# Mutating a minibinder against methylated-DNA--protein-cysteine methyltransferase

The target is methylated-DNA--protein-cysteine methyltransferase.

Target sequence: MRTEYIDAVLRIAALIPSGRVLAYGDVAEMINNGGPRPIGSVMSHYGDQVPWWRVLRASGRPPEGHDERALAQYRLEQTPLRGKTSGEDSSWRVDIVQARWQPDEQSWLEIDRIADSLEPAVRVLSEPDDLMGS

Starting binder sequence: GEEEREAAQRAIIEKVARDKGYDPRDVLPPAMEIAKPIAELPIPLEEYEKRLRKALLRGDTPLRAVAAAQ

Modelled complex:
């Protein structure tokens, strides 16, 4: 996975305001490059220095394996939640329809600049097999 | 045929709604009332899906997004 792609994903994640979220697919759509799985991979391997809890699954569930840490952040940021957050059968998730970040004009300009700095996904991913073959 | 393409259009709206956290059962009935037959739209289904997703990212409701994609 190219460094430029990793950087673009992390830069978008860093733009998400407190109390707002994006699904992995939303980020992929913003950069117009690939699908949600590569986004999840970047966040899992490189996301610890950005607000990683603000990028999550389309279901509103936090990144796998981080429920307690993510919940603490959502409470601090007053991120809209659904379901039970306490008790034996905790079933909470982020209310992603309500919490989804709707960027303003300045933010969209920055998102578009980030996406434009990446050539179309075809060029970025054109030779991944050669690297994996080693 | 046209029935297969219309079913594909419905499936795209359902998939996109689900991917954006909506319940497709709330979106599909009113969306299909305003959806134009895909044969009347000179764009591929892949482009239709991209337009739908972009409108939702830009803050449209599901119904407005369907209208904007057409």

Every structure and outcome here comes from comparing computer predictions, and none has been measured.

1. Here's what Y22K does to this binder: it lowers predicted affinity. The mutation replaces an aromatic residue in a binder loop with a flexible, positively charged one. Neither the starting design nor this variant can be placed reliably on the target, so there are no contacts to explain the drop. The starting design remains the incumbent, the design to beat.

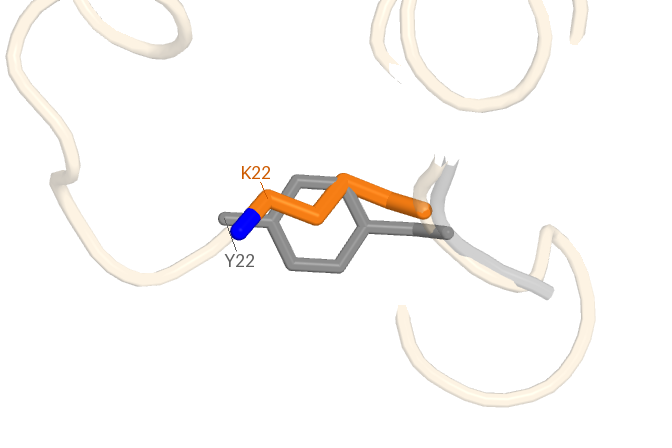
Y22K, with the old side chain in gray and the new one in orange; target residues, blue in these close-ups, are too distant to appear here. Only one of the repeated predictions is pictured each time, with dashes for its possible hydrogen bonds; a bond that most other predictions lack is treated as absent in the text.

2. The model says G59N and T61E together greatly strengthen the interface with the target. Both sit in the binder's third helix, and with them the binder takes up a well-defined position. E61 forms a hydrogen bond with target Q102, whose amide is a natural partner for a carboxylate, while N59 has no consistent partner. That bond may contribute, but the mutations arrive together and neither can claim the credit alone. Both carry forward in the new incumbent.

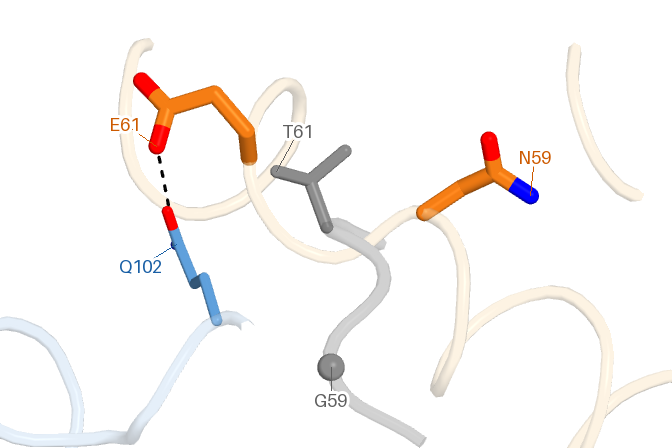
The T61E and G59N mutations, shown with target Q102.

3. The predicted binding call for G21L is essentially no change. In the incumbent, this loop glycine only grazes target A58, I96, V97 and R100, whereas leucine rests against target S59 and I96. Elsewhere, binder K54 gains contact with target M30 and a salt bridge to target D112, while binder L57 loses contact with target E29. The gains and losses may simply cancel, and the incumbent keeps G21.

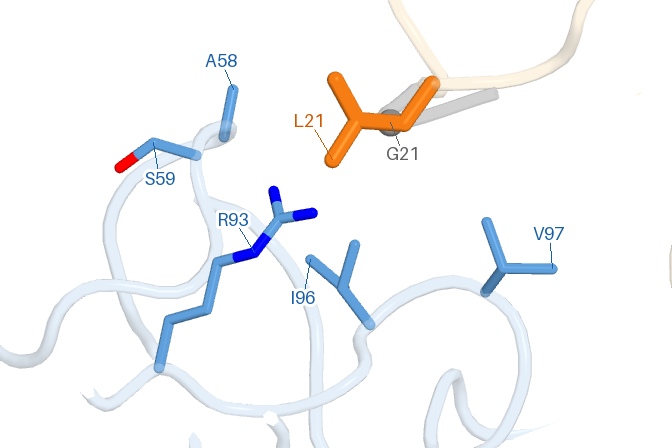
G21L beside target A58, S59, R93, I96 and V97.

4. L57M lowers this binder's predicted affinity. L57, in the third helix, nestles against target D26, E29, M30 and W108. Methionine reaches the same residues, but the binder shifts and its D60 loses a salt bridge to target R100. Both side chains are hydrophobic, so the difference probably lies in shape: branched leucine may seat the helix better than the longer, more flexible methionine. The incumbent stays.

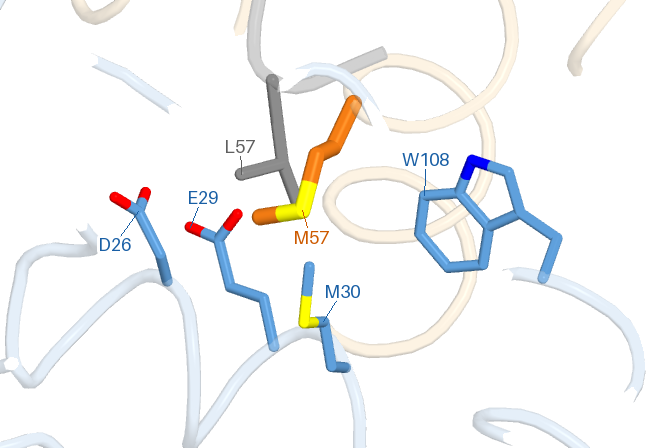
L57M among target D26, E29, M30 and W108.

5. According to the model, L57N severely weakens the interface. The variant no longer has a dependable placement on the target, so its contacts cannot be read. Asparagine is close to leucine in size, but its polar amide is presumably a poor match for the nonpolar surfaces of target M30 and W108. The incumbent keeps its leucine.

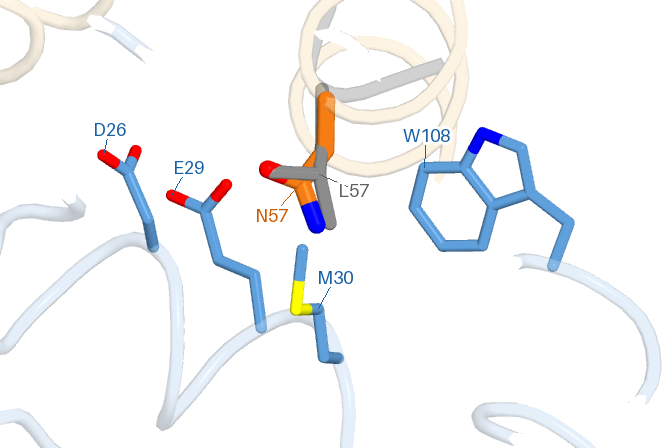
L57N with target D26, E29, M30 and W108.

6. For G21A with E61D, the computed call is a large loss. Alanine adds a methyl group where the binder loop skims the target, and aspartate shortens the third-helix side chain that hydrogen-bonds to target Q102. The model cannot settle where this variant sits. Since position 21 tolerates the larger leucine, suspicion falls on the shorter reach of D61, although the pairing leaves that unproven. Neither mutation is kept.

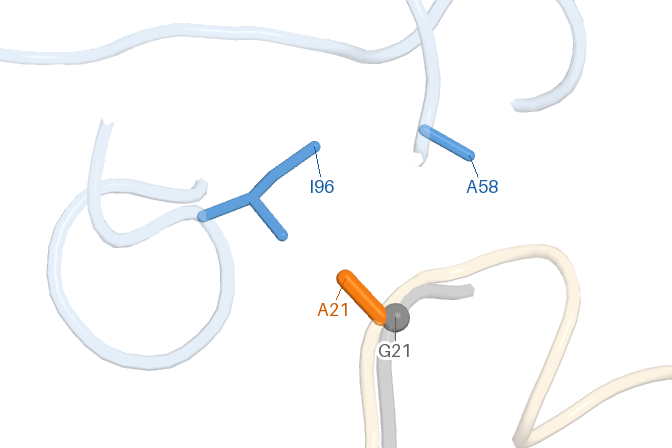
G21A, one of this variant's two mutations, near target A58 and I96.

7. Here's what K20R and K54L do together: they reduce predicted affinity. K20, in the binder's first helix, makes a salt bridge to target D26 and a backbone hydrogen bond to target R100. Arginine keeps the hydrogen bond and leans against R100, but its salt bridge goes to target E29. In the third helix, K54 only brushes target E29 and N32, while its leucine replacement meets target W108. Meanwhile, binder L57 loses touch with target E29, and binder D60 loses its salt bridge to R100. These losses may outweigh the new packing, and the incumbent holds.

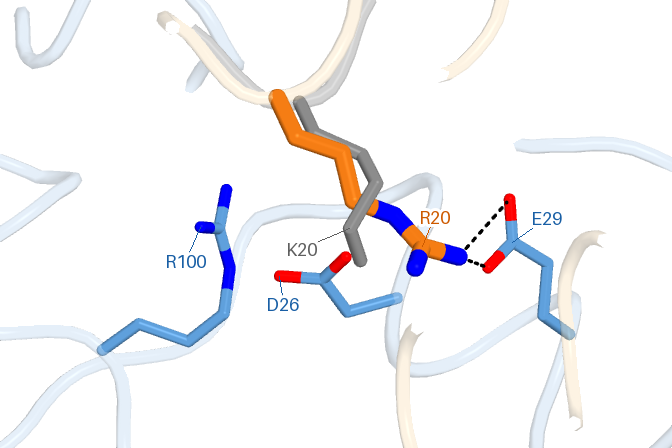
K20R, from the variant that also carries K54L, with target D26, E29 and R100.

8. The model says L57F with E61K leaves the interface far weaker, and it finds no convincing arrangement for the complex. Either third-helix mutation could be responsible. A rigid phenyl ring may not fit where leucine lies against target M30 and W108, and lysine reverses the charge of the side chain that bonds to target Q102. The incumbent is unchanged.

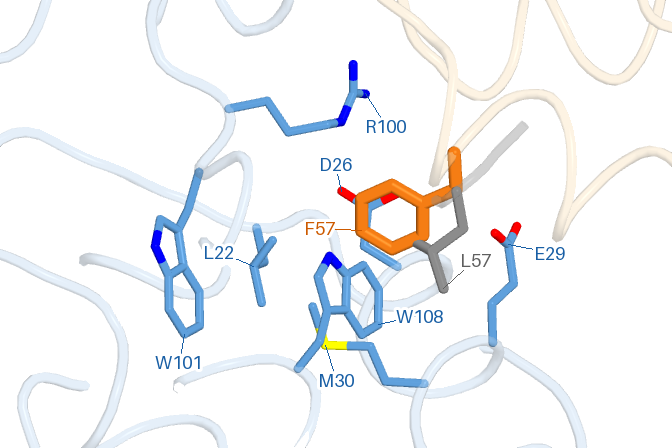
L57F, from the variant that also carries E61K, amid target residues including D26, E29, M30, W101 and W108.

9. The predicted binding call for K20R on its own is a loss. Arginine preserves the salt bridge to target D26 and the backbone hydrogen bond to target R100. Like lysine, it sits near the positive charge of R100, and it now also presses against that residue. The contacts offer no clear reason for the drop, but they show that a swap can keep its charge and its partners and still fare worse. K20 stays.

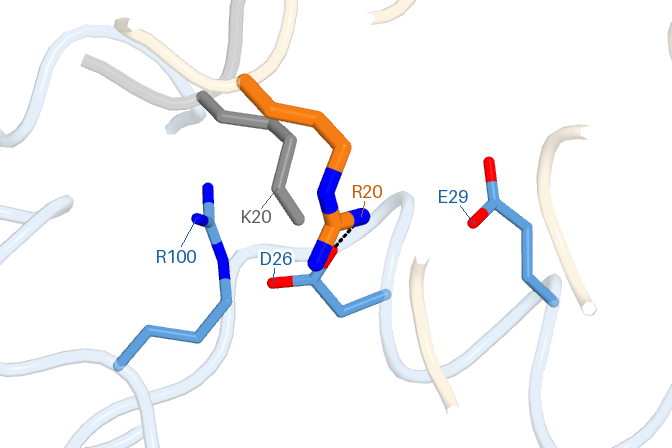
K20R alone, with target D26, E29 and R100.

10. D19N brings the binder's predicted affinity down. This first-helix aspartate makes only glancing contact with target A58, and asparagine is similarly peripheral, skimming target A23, A58 and R100. The mutation removes a negative charge with little change in shape, so longer-range electrostatics may be involved, though such light contacts do not settle the matter. The incumbent retains D19.

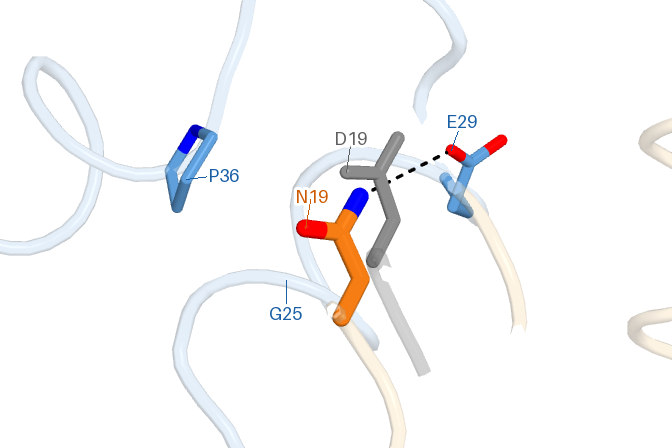
D19N, shown with target G25, E29 and P36.

11. In the model, G21R weakens the interface sharply. The loop glycine lies close to target A58, I96, V97 and R100, and with arginine there the binder's position becomes uncertain. Leucine is tolerated at this site, so merely having a side chain is not the problem. More likely, a long, positively charged one is unwelcome between hydrophobic residues and the target's own R100. The variant is dropped.

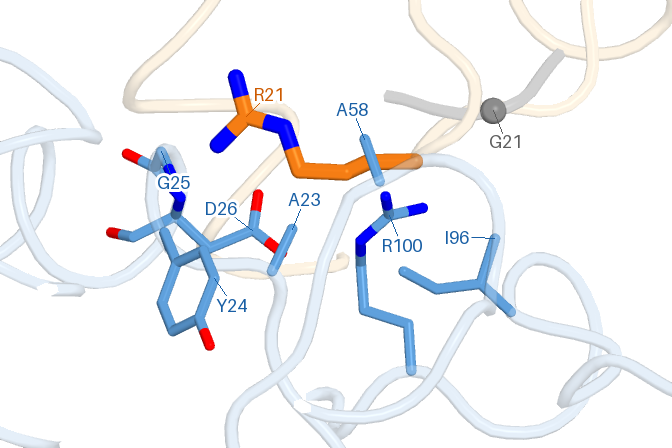
G21R with target residues including D26, A58, I96 and R100.

12. The computed call for P62E is a large gain. Neither proline nor glutamate at this third-helix position makes lasting contact with the target, and the differences appear elsewhere. Binder K50 now meets target N32, binder K54 forms a salt bridge with target D112, and binder D60 settles against target R100, although binder L57 loses contact with target E29. Proline lacks the backbone NH that helices use for hydrogen bonding, so replacing it plausibly lets this helix present its other side chains better. The variant becomes the incumbent.

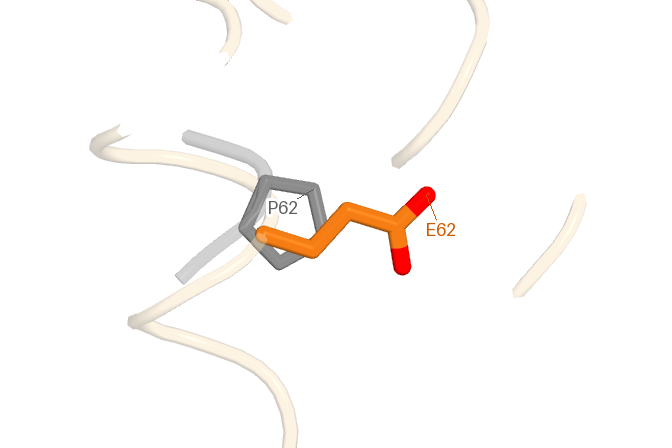
P62E, with no target residue near enough to be drawn.

13. Here's what Y22P does to the new incumbent: it cuts predicted affinity steeply. The loop tyrosine lies against target V97, a good hydrophobic partner for an aromatic ring. With proline, the model no longer places the binder with any certainty. Proline both removes the aromatic surface and restricts the loop's backbone, and either could account for the result. Y22 stays.

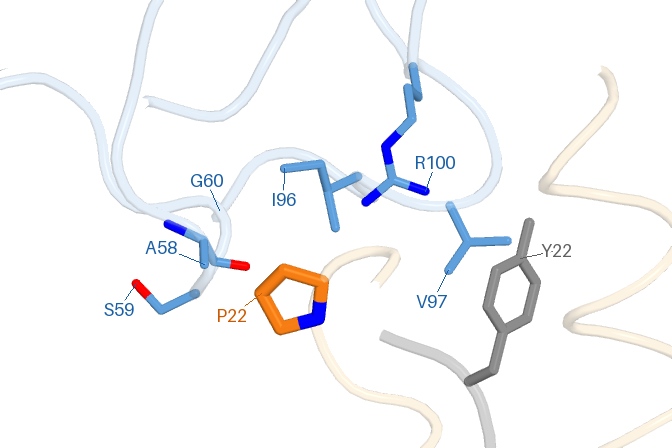
Y22P near target residues including I96, V97 and R100.

14. The model says K20W with D60T greatly weakens the interface. In the incumbent, binder K20 forms salt bridges with target D26 and E29, and binder D60 forms one with target R100. Tryptophan and threonine both still touch R100, but these bridges disappear, as does the backbone hydrogen bond from position 20 to R100. T60 does keep a backbone hydrogen bond to target Q102. Along the third helix, K50 trades target N32 for E29, R53 loses its salt bridge to E29, and K54 gains contact with target W108 but loses a hydrogen bond to the backbone of target M30. Packing seems a poor substitute for paired charges here, though the blame cannot be divided between the mutations. The incumbent stands.

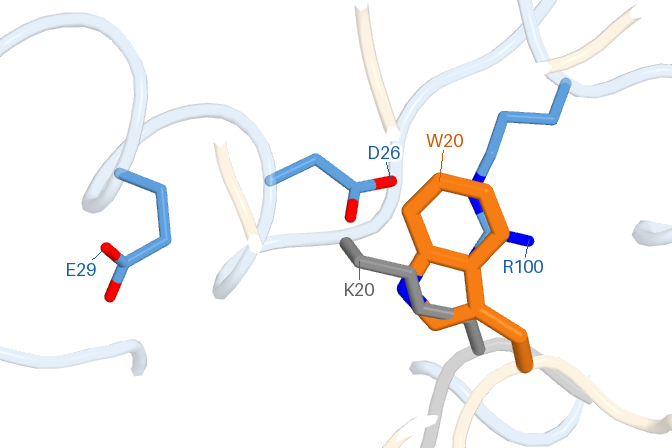
K20W, from the variant that also carries D60T, with target D26, E29 and R100.

15. The predicted binding call for P42G is a gain. Position 42 lies in a binder loop, and neither residue engages the target consistently, so the contacts do not explain the improvement. One possibility is that glycine's backbone freedom lets the neighboring helices settle more comfortably. P42G joins the incumbent.

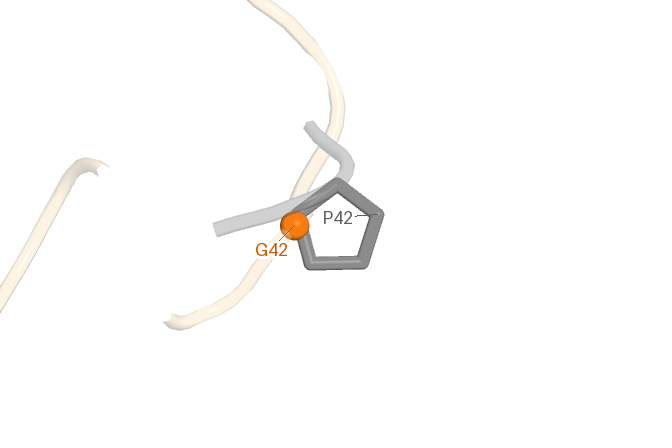
P42G, with no target residue close enough to show.

16. K20S and E46R together lower predicted affinity by a wide margin, leaving the binder without a trustworthy placement. Serine is short and uncharged, so it cannot reproduce the salt bridges from binder K20 to target D26 and E29. E46, in the third helix, has no regular target partner, which makes K20S the likelier culprit, although the charge reversal at position 46 could also matter. Neither mutation is kept.

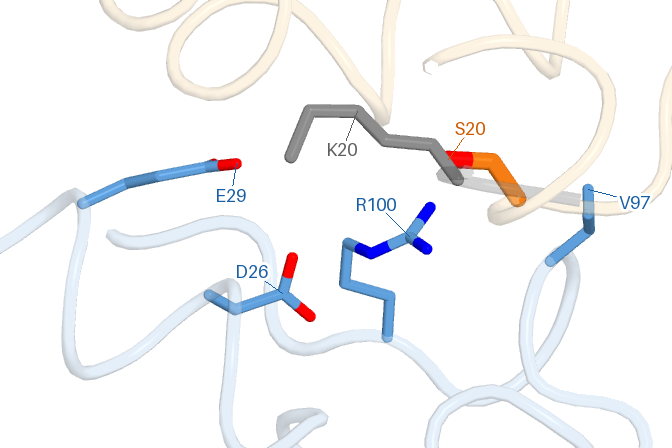
K20S, from the variant that also carries E46R, with target D26, E29, V97 and R100.

The best design overall carries P42G, G59N, T61E and P62E. It is predicted to bind far better than the start, with a confidently modelled interface.

Final binder sequence: GEEEREAAQRAIIEKVARDKGYDPRDVLPPAMEIAKPIAELGIPLEEYEKRLRKALLRNDEELRAVAAAQ

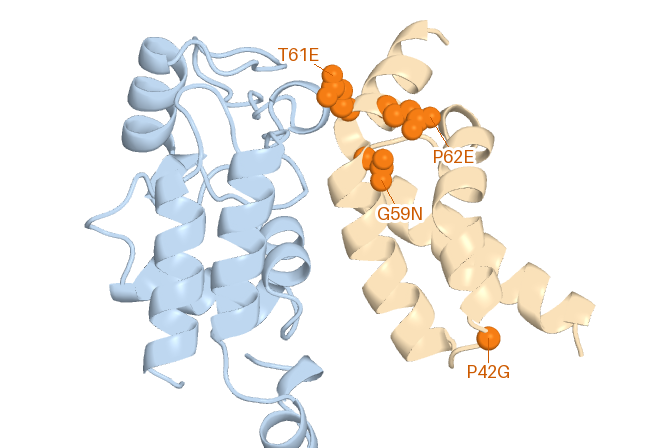
The whole final complex, with the target in pale blue, the binder in pale orange and the side chains that differ from the start as orange spheres.

So what does this target want? The predictions favor a compact hydrophobic residue surrounded by matched charges. Binder L57 fills that role against target D26, M30 and W108, and binder Y22 adds an aromatic contact with target V97. The target's acidic residues call for positive partners: binder K20 pairs with D26 and E29, R53 with E29, and K54 and R58 with D112. Acidic binder residues suit the target's loop, where D60 pairs with target R100 and hydrogen-bonds to target Q102, and E61 rests against Q102. Binder R64 adds hydrogen bonds to Q102 and the backbone of target Q98.

Away from the contacts, the predictions favor glutamate over proline at binder position 62 and glycine over proline at 42. They disfavor arginine at 21, proline at 22, and variants that strip the charge from position 20. Even the conservative-looking L57M, K20R and D19N come out worse, so both shape and charge appear worth preserving at this interface.